Editing a minibinder against a BLUF domain-containing protein

The binder covered a surface of a BLUF domain-containing protein where β-strands meet the helical end of the chain. Leucines and aromatic side chains formed a hydrophobic patch there, bordered by polar and positively charged residues.

Target sequence: MISLTYLSTATTPFSPADLRELLRASRERNHANELTGMLLHAGGHFIQTLEGAEDVVDATFTRIERDHRHRNVYVALRDDVDTRTFPEWSMGFETLGPDETALLPGFNDYLRGRPMSPEDTQAFGRPGIFHRLFRDKMR

Starting minibinder, 94 residues: SKEIEEAERVLKEIDKKGKKMSDDEKRRLAVRLINVSLDLIKASPTASEEDKKKIIKILRRVAKIFAERGLVEPSRAKLLSEQFLGEAEEIEAR

The predicted pose of the binder on its target:
Amino acid sequence: MISLTYLSTATTPFSPADLRELLRASRERNHANELTGMLLHAGGHFIQTLEGAEDVVDATFTRIERDHRHRNVYVALRDDVDTRTFPEWSMGFETLGPDETALLPGFNDYLRGRPMSPEDTQAFGRPGIFHRLFRDKMR
Amino acid sequence: SKEIEEAERVLKEIDKKGKKMSDDEKRRLAVRLINVSLDLIKASPTASEEDKKKIIKILRRVAKIFAERGLVEPSRAKLLSEQFLGEAEEIEAR
């Protein structure tokens, strides 16, 4: 299976409702396709890692690349992998507060996470380190 | 270390090419810079003090390259430059 990480820039600001719908629709599609990974949105930028069967990841990325809601889509990492870094597919984004996200299936709180220790950084692969760099920039 | 040697090769290639790069070459070099930088970051917690100093210097150089050499579009260049510069500062503070 492969792991693919891309960066992109939103063409217009995503409202909270837009982000909830993006989460809902993407979670449904990725679950059906047996894709795991993480999508983060902050500061008008996206980073996503997708993990799964090569043909499924490539087809999914082709659809993502054509989506007019973002531009400057840039594949930064693509590797053959034996194991999944992410146990499921989830999405993290800037929100109003924890009470509003407690009922969002597939939402993750990654953007609010504390900085990882140097030892934790060494345990992660390139995608995990890259998502951390994205998060740390948003602080 | 092998990570440092690979990063230095990529930096030398970028310096050698100057400003004569196609859009495809710019994208490929930007990907290589990102990959070598992530490998250096991964190696930094257990690096010797000598290698740690080299890693910091390389990451600062990478940040400058993204800020100045037009390998990626300006907003991404700014983001990547700030990310790698910030990580160099974090490693140095340890």

In the starting design, binder helix 2 ran from target Tyr74 across Phe130 to Arg126 and Ile129. Binder helix 4 reached from target Leu7 and Asn72 to Leu133, Lys137 and Arg132. Structures and outcomes alike were computed, not measured, and reflect a prediction model's assessment of each interface. Each mutant was made from, and compared with, the running best, initially the starting design. All edits refer to binder residues.

Mutant 1. The edits p.Val31Ile/p.Lys42Glu, both in helix 2, were predicted to weaken binding greatly. Binder Val31 had rested against target Tyr74 and made a backbone hydrogen bond to it. Binder Lys42 had hydrogen-bonded to the target backbone at Gln122 and Phe124 while lying against Ile129. The mutant could not be placed reliably on the target. Glutamate cannot donate hydrogen bonds to backbone carbonyls as lysine does, which is a plausible cause, but this pair alone could not separate the edits.

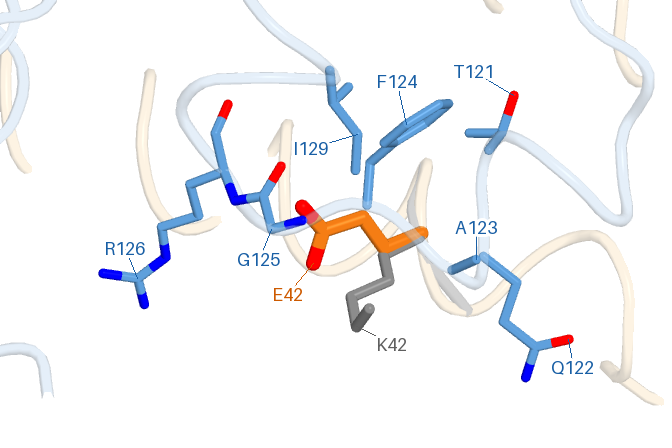
The p.Lys42Glu edit, overlaid on the earlier pose near target Gln122, Phe124 and Ile129, with the old side chain gray, the new one orange and target residues blue. Dashes in these pictures mark polar contacts in a single prediction; the text follows the consensus of the predictions, so the two can differ.

Mutant 2. With p.Val31Leu/p.Glu73Leu, the design was predicted to bind far worse. Binder Val31 had contacted target Tyr74, and binder Glu73, in a loop, had touched target Asn72. The model found no dependable arrangement for the new complex, so contacts could not show which leucine was responsible.

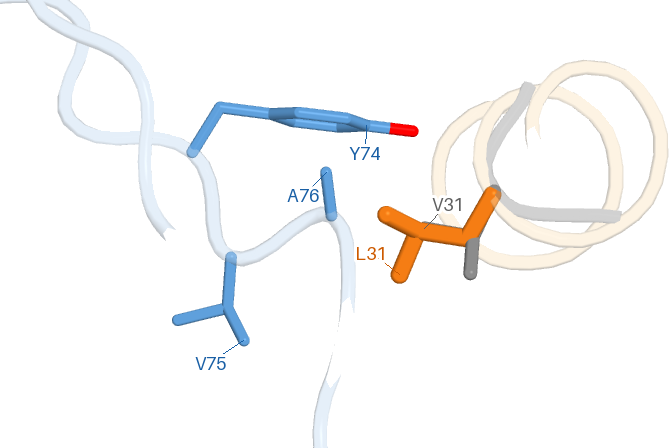
The p.Val31Leu edit, overlaid on the earlier pose beside target Tyr74, Val75 and Ala76.

Mutant 3. In helix 4, p.Arg76Glu/p.Gln83Leu was predicted to strengthen binding greatly. Binder Arg76 had lain against target Leu7 and Tyr74 and hydrogen-bonded to the backbone of Asn72; the shorter glutamate hydrogen-bonded to target Thr9 and Asn72. Binder Leu83 kept the glutamine's contacts with target Leu133 and Lys137 and added Phe130. Binder Leu79 and Leu80 also came into contact with target Leu7. The gain may have come from better matching, with polar groups at the rim and leucines over the hydrophobic patch, though neither edit was tested alone. Both were carried into the new running best.

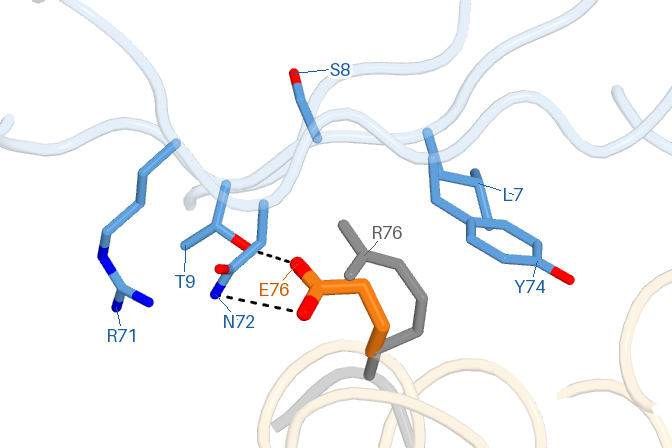
The p.Arg76Glu edit among target Leu7, Thr9, Asn72 and Tyr74.

Mutant 4. The pair p.Pro45Glu/p.Glu87Gln gave much weaker predicted binding. Binder position 45, in a loop, still touched target Pro118. In helix 4, binder Gln87 stayed against target Leu133, but the salt bridge to target Arg132 became a hydrogen bond. Binder Lys42 also lost its bond to the backbone of target Phe124. Removing the charge pair, loosening the loop by removing proline, or both could account for the result.

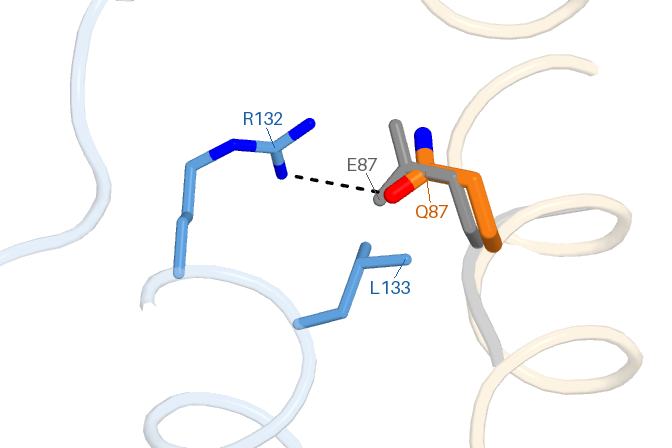
The p.Glu87Gln edit beside target Arg132 and Leu133.

Mutant 5. The design carrying p.Ile34Val/p.Gly86Ala was predicted to bind better. In helix 2, binder Ile34 had touched target Tyr74, Ala76 and Phe130, whereas the smaller valine touched only Phe130. Target Tyr74 gained packing from binder Ala30 and Leu80, plus a backbone hydrogen bond from Ala30, while binder Leu83 lost contact with target Phe130. Trimming a side chain may have let its neighbours settle closer to the target strand. Binder position 86 had no consistent target contact before or after, but alanine favors a helix more than glycine does and may have steadied helix 4. Both edits joined the running best.

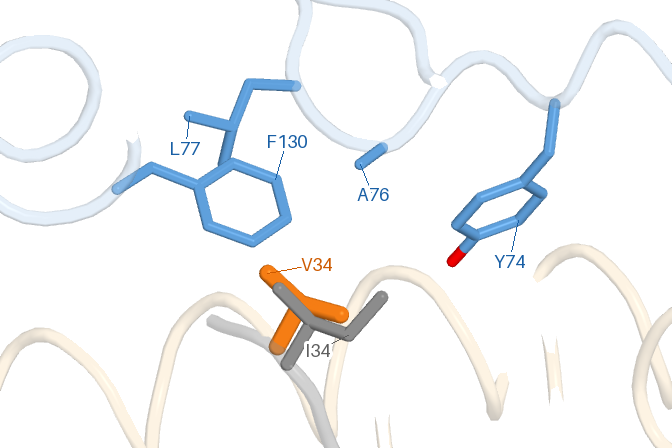
The p.Ile34Val edit with target Tyr74, Ala76, Leu77 and Phe130.

Mutant 6. Introducing p.Ile4Val/p.Glu73Asp left predicted binding about the same. Binder position 4, in helix 1, made no lasting contact with the target in either form, and binder Asp73 touched target Asn72 as the glutamate had. The loop apparently tolerated a shorter acid. Neither edit was kept.

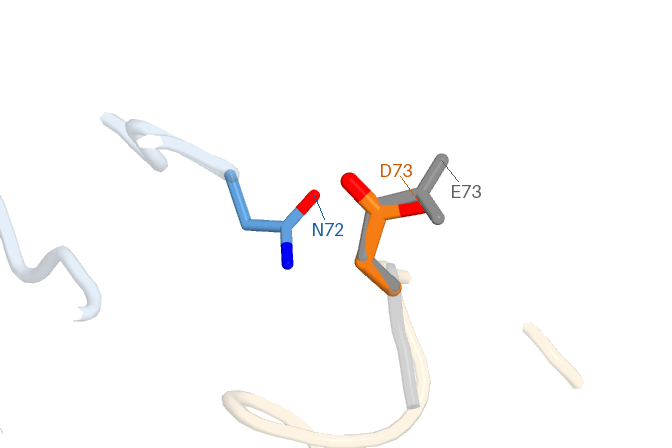
The p.Glu73Asp edit next to target Asn72.

Mutant 7. With p.Val31Ile/p.Ser37Ala in helix 2, the design was predicted to bind about as well as the running best, which stayed in place. Either residue at binder position 31 only grazed target Tyr74, Val75 and Ala76, and position 37 made no regular contact. Tolerance of isoleucine here pointed to p.Lys42Glu as the likelier problem in mutant 1, although the surrounding design had changed since then.

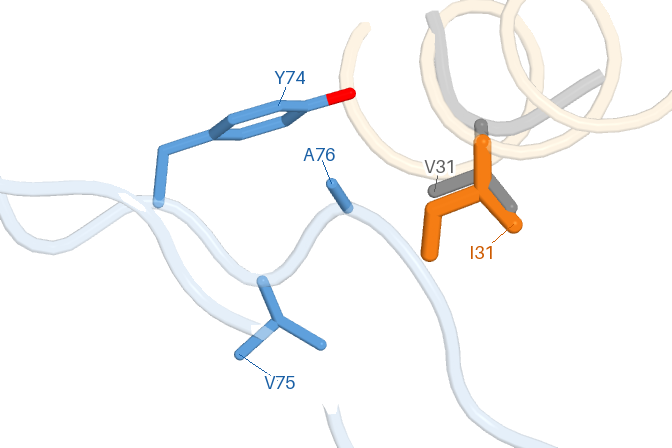
The p.Val31Ile edit near target Tyr74, Val75 and Ala76.

Mutant 8. The edits p.Ser37Ala/p.Ala47Val made no appreciable difference to predicted binding. Neither the helix 2 position nor the loop position engaged the target consistently, before or after, so there was probably little to gain or lose. The running best was unchanged.

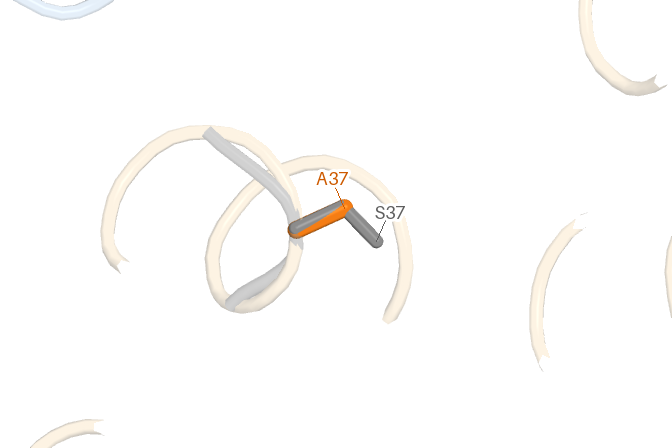
The p.Ser37Ala edit, with no target residue near enough to draw.

Mutant 9. The helix 4 pair p.Leu80Tyr/p.Glu82Asp was predicted to weaken binding sharply. Binder Tyr80 kept the leucine's contacts with target Leu7 and Phe130 but not Tyr74. Binder Asp82 still touched target Lys137, without the glutamate's salt bridge. Target Tyr74 lost its packing and hydrogen bond with binder Ala30 and met binder Glu73 and Glu76 instead, and binder Ser75 lost its hydrogen bond to target Thr9. The bulky ring may have disturbed the fit along the strands, while the shorter acid may have fallen short of its partner's charge.

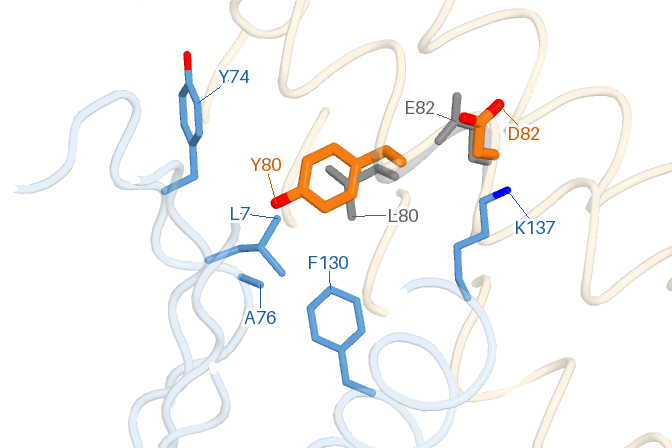
The p.Leu80Tyr/p.Glu82Asp edits with target Leu7, Tyr74, Phe130 and Lys137.

Mutant 10. After p.Thr46Asn/p.Leu83Lys, the design was predicted to bind much worse. Binder Thr46, in a loop, had only brushed target Gln122, whereas binder Leu83 had sat against target Leu133 and Lys137. No trustworthy pose emerged. A positive charge next to a hydrophobic patch and another lysine seemed the likelier cause, though that was an inference from the old contacts.

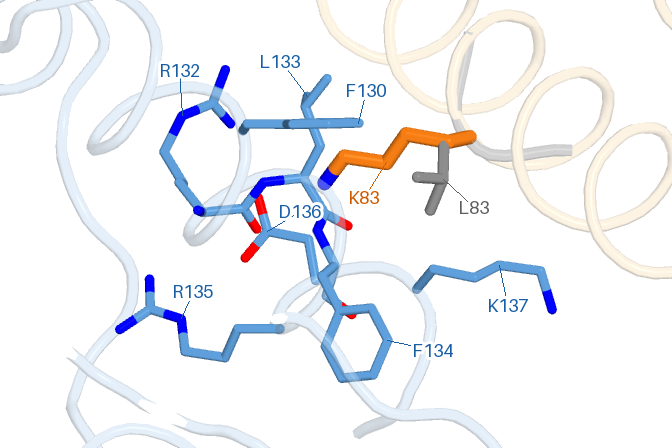
The p.Leu83Lys edit, overlaid on the earlier pose near target Phe130, Leu133 and Lys137.

Mutant 11. Exchanging acids through p.Asp39Glu/p.Glu87Asp caused a large drop in predicted binding. Binder Asp39, in helix 2, had formed a salt bridge with target Arg126, as had binder Glu87 with target Arg132. The mutant's position on the target was uncertain. Since both edits preserved charge, side-chain length probably mattered at one or both sites.

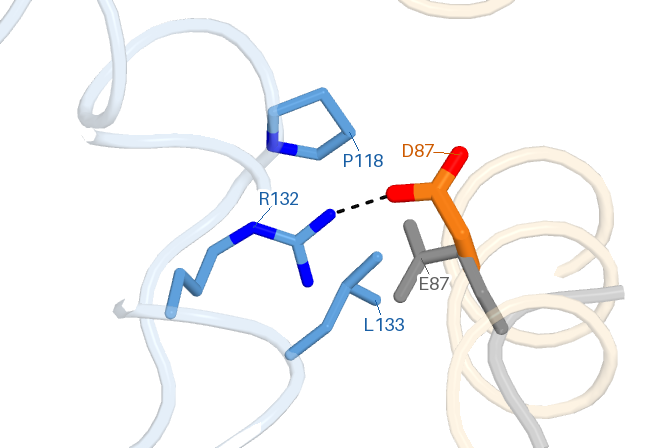
The p.Glu87Asp edit with target Pro118, Arg132 and Leu133.

Mutant 12. The combination p.Ala30Ile/p.Leu80Tyr was predicted to bind far worse. Binder Ala30 and Leu80 had both lain against target Tyr74, with the leucine also reaching target Leu7 and Phe130. The model could not settle on a reliable complex. Enlarging both residues may have crowded the target tyrosine.

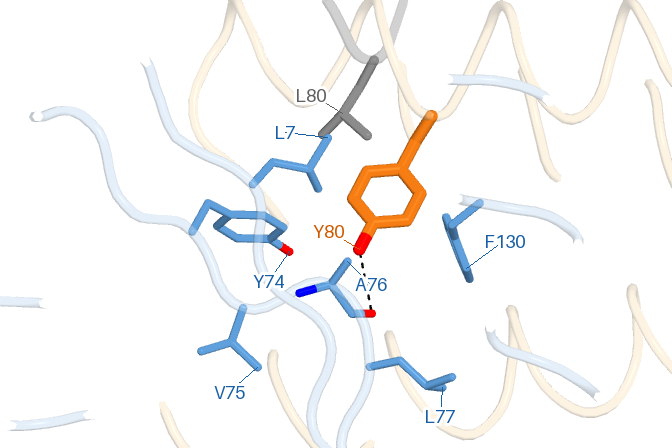
The p.Leu80Tyr edit among target Leu7, Tyr74 and Phe130.

Mutant 13. Making p.Ala30Lys/p.Arg94Ala was predicted to weaken binding substantially. Binder Lys30 only skimmed target Tyr74, Val75 and Ala76, lacking the alanine's packing and backbone hydrogen bond. At the binder's end, Ala94 gave up the contact with target Pro118, and any relief from removing a positive charge near target Arg132 did not compensate. Other losses included the hydrogen bond from binder Ser75 to target Thr9. As in mutant 12, position 30 may have needed a small residue, although a second edit again blurred the cause.

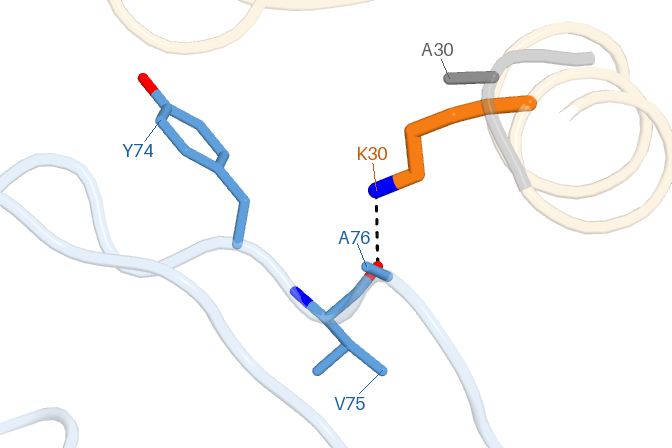
The p.Ala30Lys edit beside target Tyr74, Val75 and Ala76.

Mutant 14. With p.Asp39Trp/p.Lys42Leu, predicted binding was much weaker. Binder Trp39 leaned on target Arg126 but could not form a salt bridge. Binder Leu42 touched target Thr121 and Ile129, without the lysine's hydrogen bonds to the target backbone. Packing was lost elsewhere too, including binder Ile41 against target Leu133 and binder Leu79 against target Phe134. Hydrophobic contact seemed a poor substitute for polar bonds at this edge.

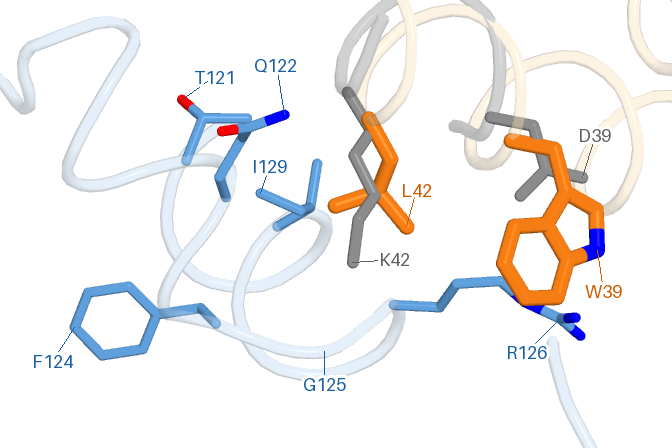
The p.Asp39Trp/p.Lys42Leu edits with target Thr121, Gln122, Phe124, Arg126 and Ile129.

Mutant 15. The design bearing p.Asp39Tyr/p.Val72Met was predicted to bind far worse. Binder Tyr39 touched and hydrogen-bonded to target Arg126 in place of the salt bridge, and binder Asn35 traded packing for a hydrogen bond to the same arginine. In the loop, binder Met72 kept the valine's contact with target Tyr74, though binder Leu80 lost its own. Neutral hydrogen bonds may not have replaced the charge pair, and the longer methionine may also have contributed.

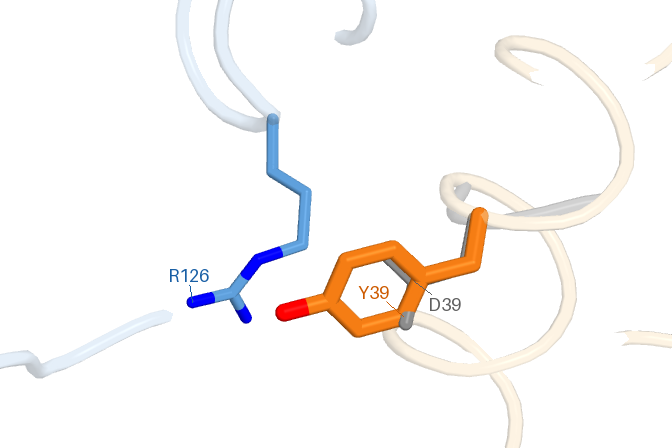
The p.Asp39Tyr edit next to target Arg126.

Mutant 16. The edits p.Lys42Val/p.Leu80Tyr were predicted to weaken binding severely. Binder Val42 touched target Arg126, losing the lysine's bonds to the target backbone and its contact with Ile129. Binder Tyr80 hydrogen-bonded to target Tyr74 but left Leu7. Binder Ala30 also parted from target Tyr74, and binder Val34 from target Phe130. The new hydrogen bond apparently did not repay these losses, and the separation of Ala30 echoed mutant 9.

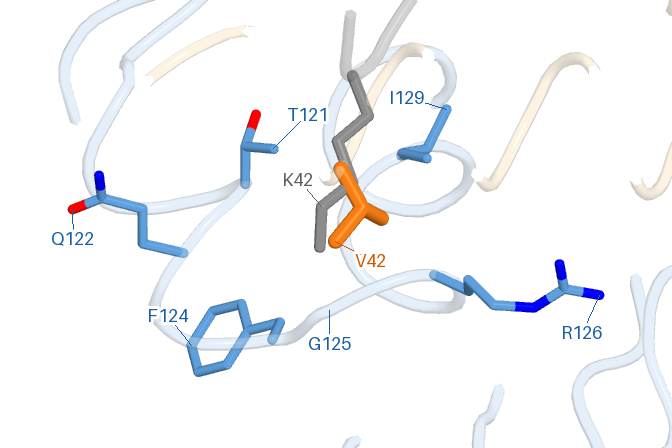
The p.Lys42Val edit near target Gln122, Phe124, Arg126 and Ile129.

Mutant 17. The pair p.Asp39Ser/p.Val72Thr was predicted to bind much worse. Binder Ser39 offered target Arg126 a hydrogen bond instead of a salt bridge, while binder Thr72 stayed against target Tyr74. Binder Asn35, Leu38 and Pro45 lost packing against target Arg126, Ile129 and Gln122, respectively. The missing negative charge was again a plausible cause, though an effect of threonine could not be excluded.

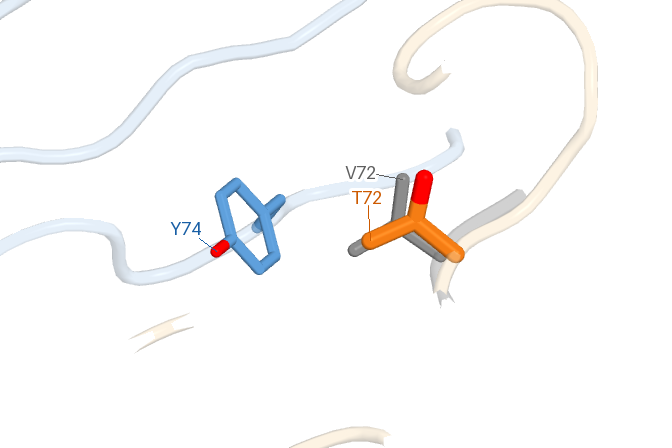
The p.Val72Thr edit beside target Tyr74.

The overall best was mutant 5, which carried p.Ile34Val/p.Arg76Glu/p.Gln83Leu/p.Gly86Ala relative to the start. It was predicted to bind far better than the starting design, and its interface was modelled with confidence.

Final sequence: SKEIEEAERVLKEIDKKGKKMSDDEKRRLAVRLVNVSLDLIKASPTASEEDKKKIIKILRRVAKIFAERGLVEPSEAKLLSELFLAEAEEIEAR

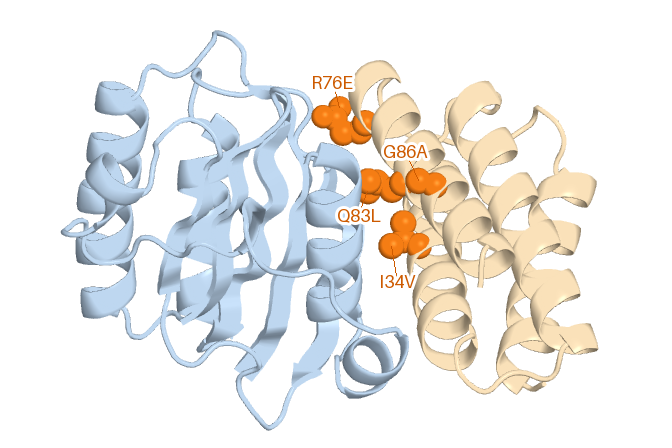
The whole final complex, with the target pale blue, the binder pale orange and the side chains that differ from the start as orange spheres.

The predictions favored a hydrophobic centre of well-fitted side chains. Binder Val34, Leu38 and Ile41 in helix 2, with Leu79, Leu80, Leu83 and Phe84 in helix 4, covered the patch around target Leu7, Ile129, Phe130 and Leu133. Along the strands, they favored a small residue at binder position 30, close enough for a backbone hydrogen bond to target Tyr74, and polar binder residues, Ser75 and Glu76, facing target Thr9 and Asn72. Helix-friendly Ala86 accompanied these without a steady contact of its own.

Around that centre, the predictions favored acids of suitable length opposite the target's positive charges: binder Asp39 for target Arg126, binder Glu87 for target Arg132 and binder Glu82 for target Lys137. They also favored binder Lys42 as a hydrogen-bond donor to the target backbone. Conservative edits at binder positions 4, 37 and 47, isoleucine at 31 and aspartate at 73 made little difference.

Because the edits came in pairs, these preferences remain inferences. On that footing, the predictions argued against neutralizing or resizing the binder's salt-bridging acids, replacing Lys42 with an acidic or hydrophobic residue, adding bulk at position 30, putting tyrosine at 80, or placing a positive charge at 83.